Client: My target is the lysine N-acyltransferase MbtK from Actinocatenispora: MSTARHGRALLPGGFSAPTARGVLTLRPVLVDDDLELVHDWLNRPHVARFWQQAWPRDRVRGYLTGLLTDSVSRPMLGLLAGVPVSYWEIYRAIAEPVGAAYPAEPGDLGLHVLIGEPALTGRGLGRTLLGAVRDGLFAADPACTRVVAEPDVRNTASVRAFQRAGFTRRGEIELPDKTAALLVAERAGGPAGTSVPERSATGAPPAGAAGEGSAA

My starting design is a 70-residue minibinder: MTERERRERVLEEAQKTEEFAEIMEQLARLRAQARDFDAMTDEEIAEYKEKLVALYRELPELMRRYDELI

Here is the predicted structure of the unmutated complex.
Amino acid sequence: MSTARHGRALLPGGFSAPTARGVLTLRPVLVDDDLELVHDWLNRPHVARFWQQAWPRDRVRGYLTGLLTDSVSRPMLGLLAGVPVSYWEIYRAIAEPVGAAYPAEPGDLGLHVLIGEPALTGRGLGRTLLGAVRDGLFAADPACTRVVAEPDVRNTASVRAFQRAGFTRRGEIELPDKTAALLVAERAGGPAGTSVPERSATGAPPAGAAGEGSAA
Amino acid sequence: MTERERRERVLEEAQKTEEFAEIMEQLARLRAQARDFDAMTDEEIAEYKEKLVALYRELPELMRRYDELI
Repeated sequence: MSTARHGRALLPGGFSAPTARGVLTLRPVLVDDDLELVHDWLNRPHVARFWQQAWPRDRVRGYLTGLLTDSVSRPMLGLLAGVPVSYWEIYRAIAEPVGAAYPAEPGDLGLHVLIGEPALTGRGLGRTLLGAVRDGLFAADPACTRVVAEPDVRNTASVRAFQRAGFTRRGEIELPDKTAALLVAERAGGPAGTSVPERSATGAPPAGAAGEGSAA
Repeated sequence: MTERERRERVLEEAQKTEEFAEIMEQLARLRAQARDFDAMTDEEIAEYKEKLVALYRELPELMRRYDELI
């Protein structure tokens, strides 16, 4: 027997959480306010290499607007201490091709992330953000017992960042656009303060296509 | 050639075919049915998942055919 999921919006307000690098805020994209920054990030070489959305501004606007009207996915901006550092897509894994590649449940959430500034890559920021966002997703969505990611297997920096953030590599899966590593984080034994895995350097954002190539 | 490199090449060749384009079109049509996912019942989600799995399984089969040819 399963509880119905209908009528519940995906992360309507986002969340904030403390990290060792400042307060992380993950909030929905505000297209008019954020477009210039997100478009610029998507067109940077270290992001475009794996994210593959180096598009004209109007196309990026249409894409973000479409995601905001779709109940499967939420485009979100990640800020540390009020400074934008990352762009995220949180999505219902069961509705996307990755959900056919493993025994997905309706409550499973997937994520994609990019770190916009190349100087911030390769310094453990990805691990910090991944841990905080994973825990924040579990806290914000009680129906979510697993968070998954599907970085390209060629993006070894991203795969390592996920593993150092406590995601378990469950194998490789074939997706229409890539061979991906399936990374899974399970909700630990209850809300009572399960320890966060060690944060270390070399994290790059996970990708469908994002900024993970700049491990210095 | 490593096994990963071979699989990447097989995927690249499969991506050029009309069969792949048909799979992608069908995936897109199926995905559009979930635009209002929050309004779907558990039964509708399960039915959607079964359709997604069935369509997704066509991709490895297509890739296998091209792997055998190269």

Where does it sit?

Consultant: Binder helix 1 faces a charged patch that includes target E172 and E174. Helix 2 and the following loop reach target D70, S71 and R92, while helix 3 lies along a largely nonpolar stretch from target I94 to A100. Every structure and binding verdict here comes from a prediction, with nothing measured.

Client: Following L52W, how does the binder compare with the starting design?

Consultant: It is predicted to bind far worse. L52 in helix 3 rests against target A100, and with tryptophan the binder finds no reliable placement. The large ring may be hard to accommodate there.

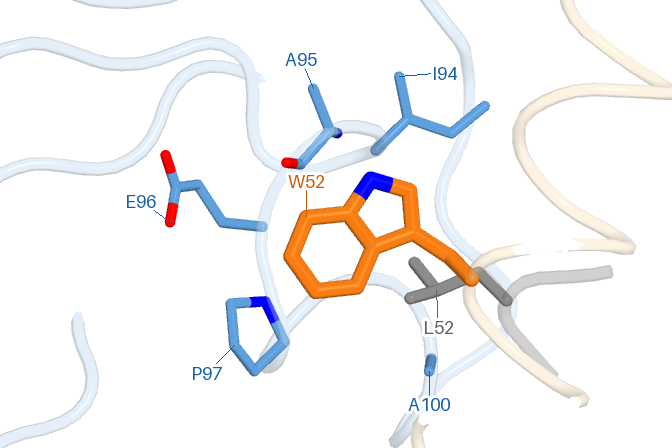
L52W near target I94, A95, E96, P97 and A100, with the old side chain gray, the new one orange and target residues blue. Dashes in these pictures mark polar contacts in a single prediction; only those that persist from model to model count as bonds in the text.

Client: Does M63Q bring about stronger binding than the start?

Consultant: No, predicted binding weakens greatly. M63 in helix 3 leans on target E174. With glutamine, the binder sits differently and this residue only grazes target Q52. Methionine's nonpolar chain may help maintain the original arrangement.

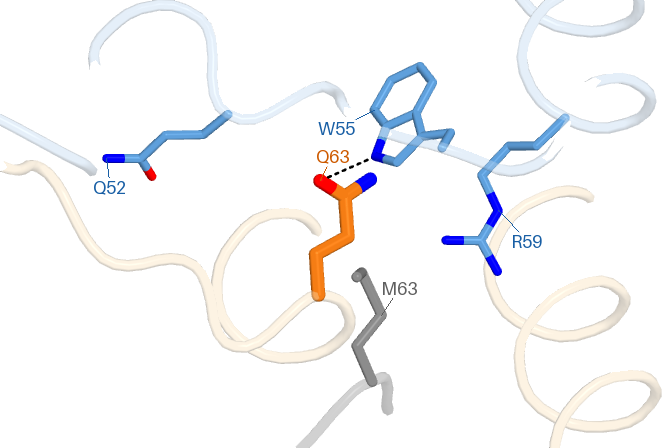
M63Q near target Q52, W55 and R59, with the old binder laid onto the new pose.

Client: Could Y56V give the binder a tighter hold?

Consultant: Yes, the modelled hold is tighter. Y56 in helix 3 touches target A100, A101 and E174, and hydrogen-bonds to the E174 backbone. Valine gives up that bond and settles against target P97 and A100. Binder L52 also gains target P97, though binder I45 loses target P106. A compact nonpolar side chain probably lets the helix seat better. This candidate becomes the current lead.

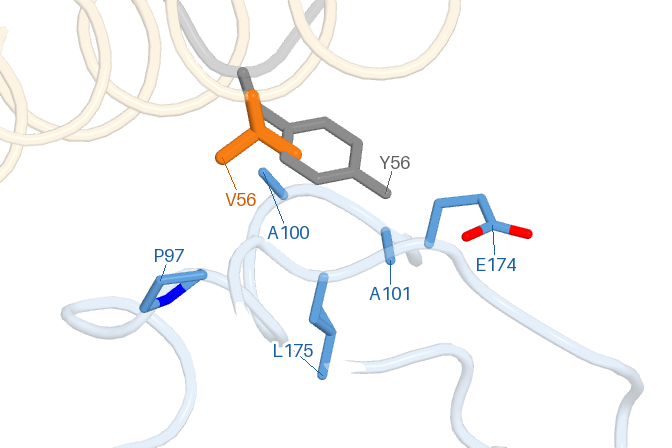
Y56V near target P97, A100, A101 and E174.

Client: Real talk, is I45V/K49Y bad news for binding?

Consultant: Yes, predicted binding suffers badly. In the current lead's helix 3, I45 brushes target I94, while K49 lies against it and hydrogen-bonds to the backbone of target A104. The candidate has no dependable pose, so its contacts cannot tell us which replacement does the damage.

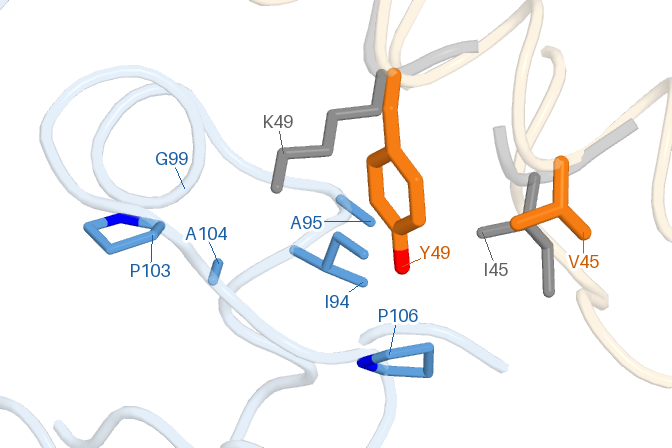
I45V/K49Y laid onto the earlier pose, near target I94, G99, A104 and P106.

Client: Following R31Y/D38L, how does binding compare with the current lead?

Consultant: It is computed to be far worse. R31 in helix 2 forms salt bridges with target D70 and E96, and D38 in the loop forms one with target R92. Both charges disappear, and no convincing placement emerges. Lost charge pairing is a plausible cause, though neither replacement is tested alone.

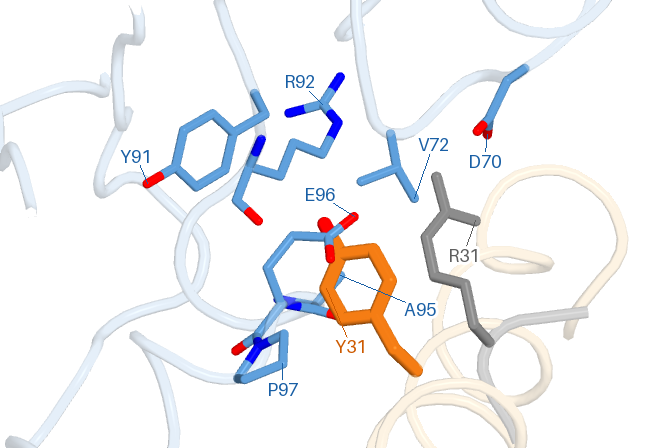
R31Y laid onto the earlier pose, near target D70, V72, R92 and E96.

Client: Does L52Y bring about stronger binding than that of the current lead?

Consultant: No, expected binding weakens sharply. L52 now nestles against target E96, P97 and A100, whereas tyrosine leaves the binder's position uncertain. As with tryptophan, an aromatic ring seems a poor fit.

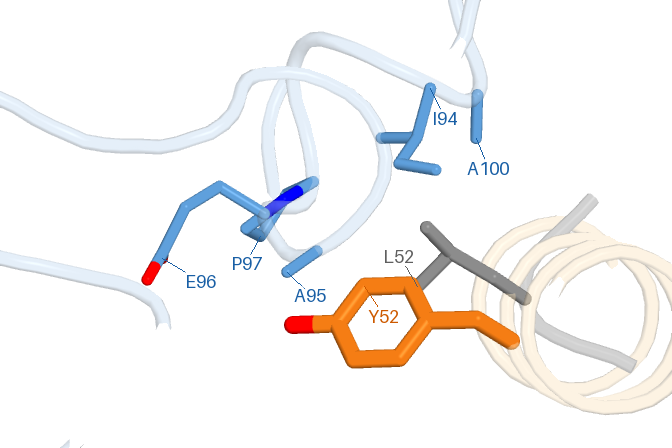
L52Y near target A95, E96, P97 and A100.

Client: Could R7K/L52A tighten the hold?

Consultant: No, the predicted hold is much looser. In helix 1, R7 only skims target E172 and E174, and lysine makes a salt bridge with E174. But alanine at 52 gives up leucine's packing and scarcely reaches target A100, while binder F37 loses packing against target S71 and A95. I suspect alanine is too small, although the replacements come together.

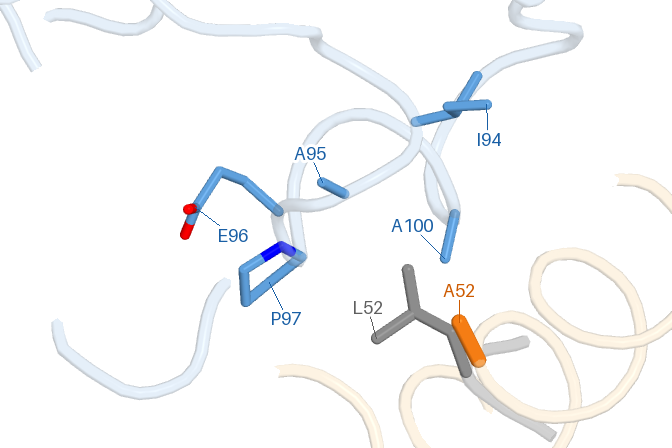
L52A near target A95, E96, P97 and A100.

Client: Is R35G bad news for binding?

Consultant: Yes, modelled binding suffers heavily. R35 in helix 2 hydrogen-bonds to target T69 and, through its backbone, to target S71. Glycine retains a link to S71 but loses the backbone-to-backbone bond and the T69 bond. Binder F37 also stops packing against S71. Glycine's flexibility may unsettle the approach to the loop.

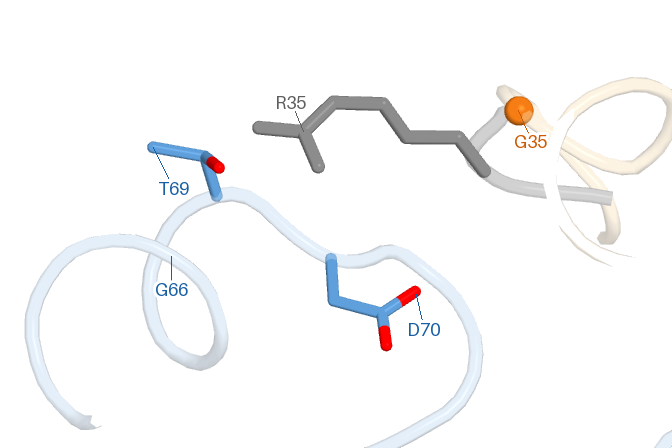
R35G near target G66, T69 and D70.

Client: Following L11H/I45Q, how does the binder compare with the current lead?

Consultant: It is predicted to bind worse. L11 in helix 1 rests on target K178. Histidine keeps that contact, adds target D177 and hydrogen-bonds to the backbone of target L175. Glutamine at 45 loses the light touch on target I94, and binder F37 again loses its packing on target S71. Added contacts evidently don't guarantee a gain, and the two effects can't be separated.

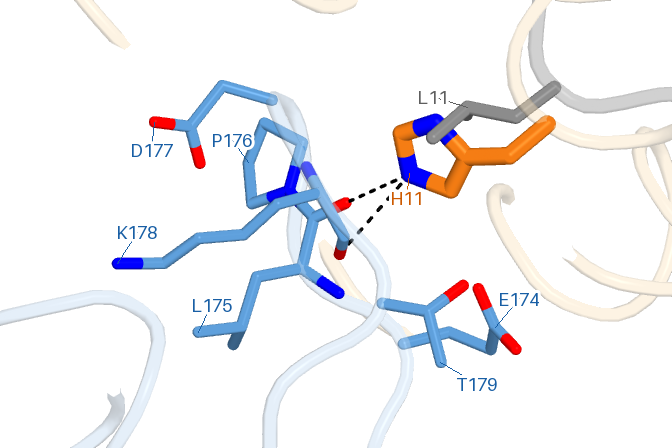
L11H near target L175, P176, D177 and K178.

Client: Does R7K/K49H bring about stronger binding?

Consultant: Yes, stronger binding is predicted. K7 turns arginine's marginal contacts into salt bridges with target E172 and E174. H49 stays against target I94 but hydrogen-bonds to the backbone of target G99 instead of A104. Binder I45 now packs against target I94, and binder L52 trades target A100 for A95. Better charge pairing, a snugger helix 3, or both could account for it. Both replacements join Y56V in the current lead.

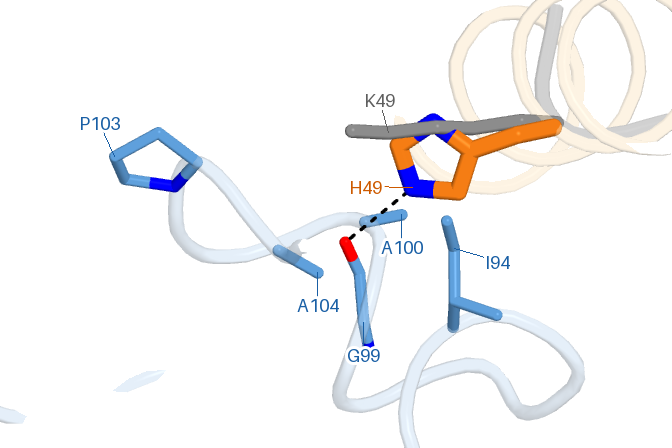
K49H near target I94, G99, A100 and A104.

Client: Could L52W give this new lead a tighter hold?

Consultant: No, the computed hold is far looser. Leucine touches target A95 and E96. Tryptophan keeps both and adds target P97, but binder V56 loses its own contact with P97. The ring may be crowding out its neighbour.

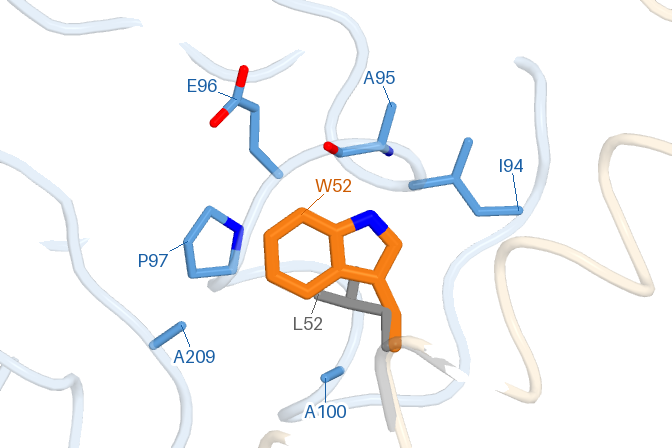
L52W near target A95, E96, P97, A100 and A209.

Client: Frankly, is M63Q bad news for the current lead?

Consultant: Yes, expected binding suffers. Methionine lies against target E174, while glutamine finds no lasting partner. Binder R4 and K7 also lose their salt bridges to target E172, and R4 leaves target V153. Binder D38 gains contact with target G7, apparently too little to compensate. M63 may help keep helix 1 aligned with the acidic patch.

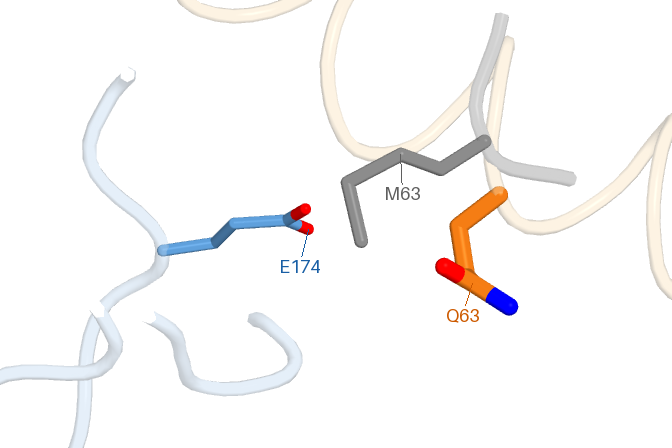
M63Q near target E174.

Client: Following D42P/H49W, how does binding compare with the current lead?

Consultant: It is modelled as far worse. D42, early in helix 3, just grazes target H6, and proline makes no steady contact. The binder adopts a different pose, with W49 leaving target I94 and G99 for a patch including target R21, L80, V83 and L120. Proline could disturb the helix, or tryptophan could favor that greasier surface, but neither is isolated.

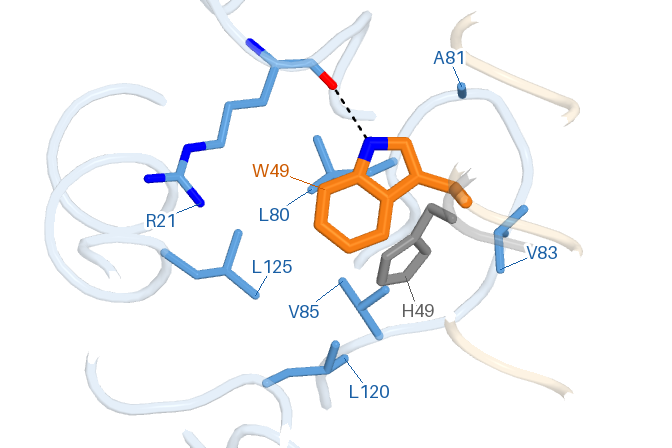
H49W near target R21, L80, V83, V85, L120 and L125, with the old binder laid onto the new pose.

Client: Does K7R/L52W bring about stronger binding?

Consultant: No, predicted binding drops steeply. Arginine keeps lysine's salt bridges to target E172 and E174. Tryptophan adds target P97 and a hydrogen bond to the backbone of target E96, but binder H49 loses its bond to target G99. L52W alone already does great harm to this lead, so it is the likelier cause.

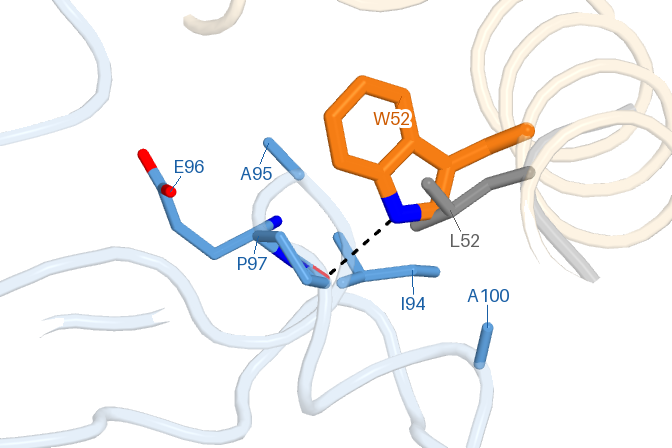
L52W near target I94, A95, E96 and P97.

Client: Could E8Q give the binder a tighter hold?

Consultant: No, the predicted hold stays similar. E8 in helix 1 has no persistent target contact in the current lead. Glutamine touches target R154, and binder L52 regains target A100, without evident benefit. The charge seems dispensable here, and the replacement is not carried forward.

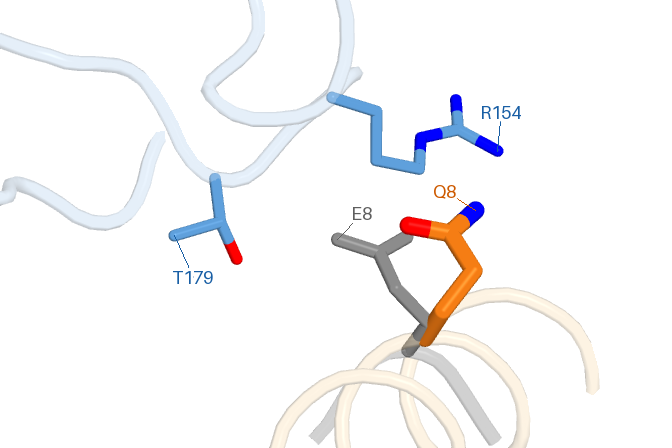
E8Q near target R154 and T179.

Client: Which design comes out best overall?

Consultant: The one carrying R7K/K49H/Y56V. It is predicted to bind far better than the start, with a confidently modelled interface: MTERERKERVLEEAQKTEEFAEIMEQLARLRAQARDFDAMTDEEIAEYHEKLVALVRELPELMRRYDELI

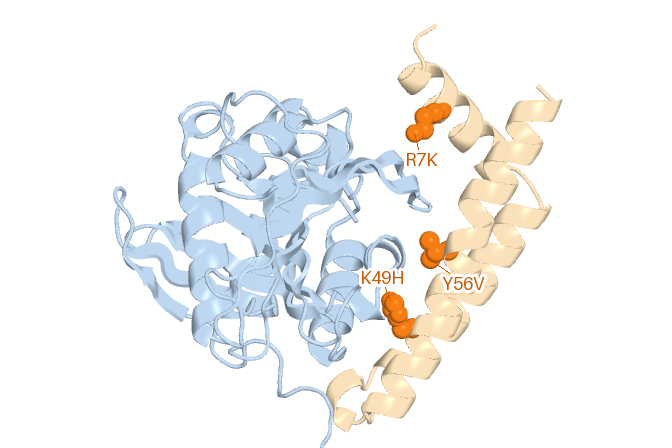
The final complex, with the target pale blue, the binder pale orange and the R7K/K49H/Y56V side chains as orange spheres.

Client: So what does this target want from a binder?

Consultant: The predictions favor complementary charges alongside a closely fitted helix 3. Binder R4 and K7 pair with the acidic patch at target E172 and E174, binder R31 with target D70 and E96, and binder D38 with target R92. Binder R35 supplies hydrogen bonds to target T69 and S71, and binder F37 spreads across target V72, R92, I94 and A95. Binder F20, M24 and L59 gather around target P176, although these, like F37, are never varied.

Along helix 3, they favor moderate size: valine at 56, leucine at 52 and methionine at 63. Histidine at 49, bonding to the target backbone, is favored in company with K7.

They argue against aromatic rings at 52, glycine at 35 and glutamine at 63. With less certainty, because the replacements are paired, they also discourage alanine at 52, bulky aromatics at 49 and removing the charges at 31 and 38. On this surface, a side chain that preserves its neighbours' contacts appears to be worth more than one that simply touches more of the target.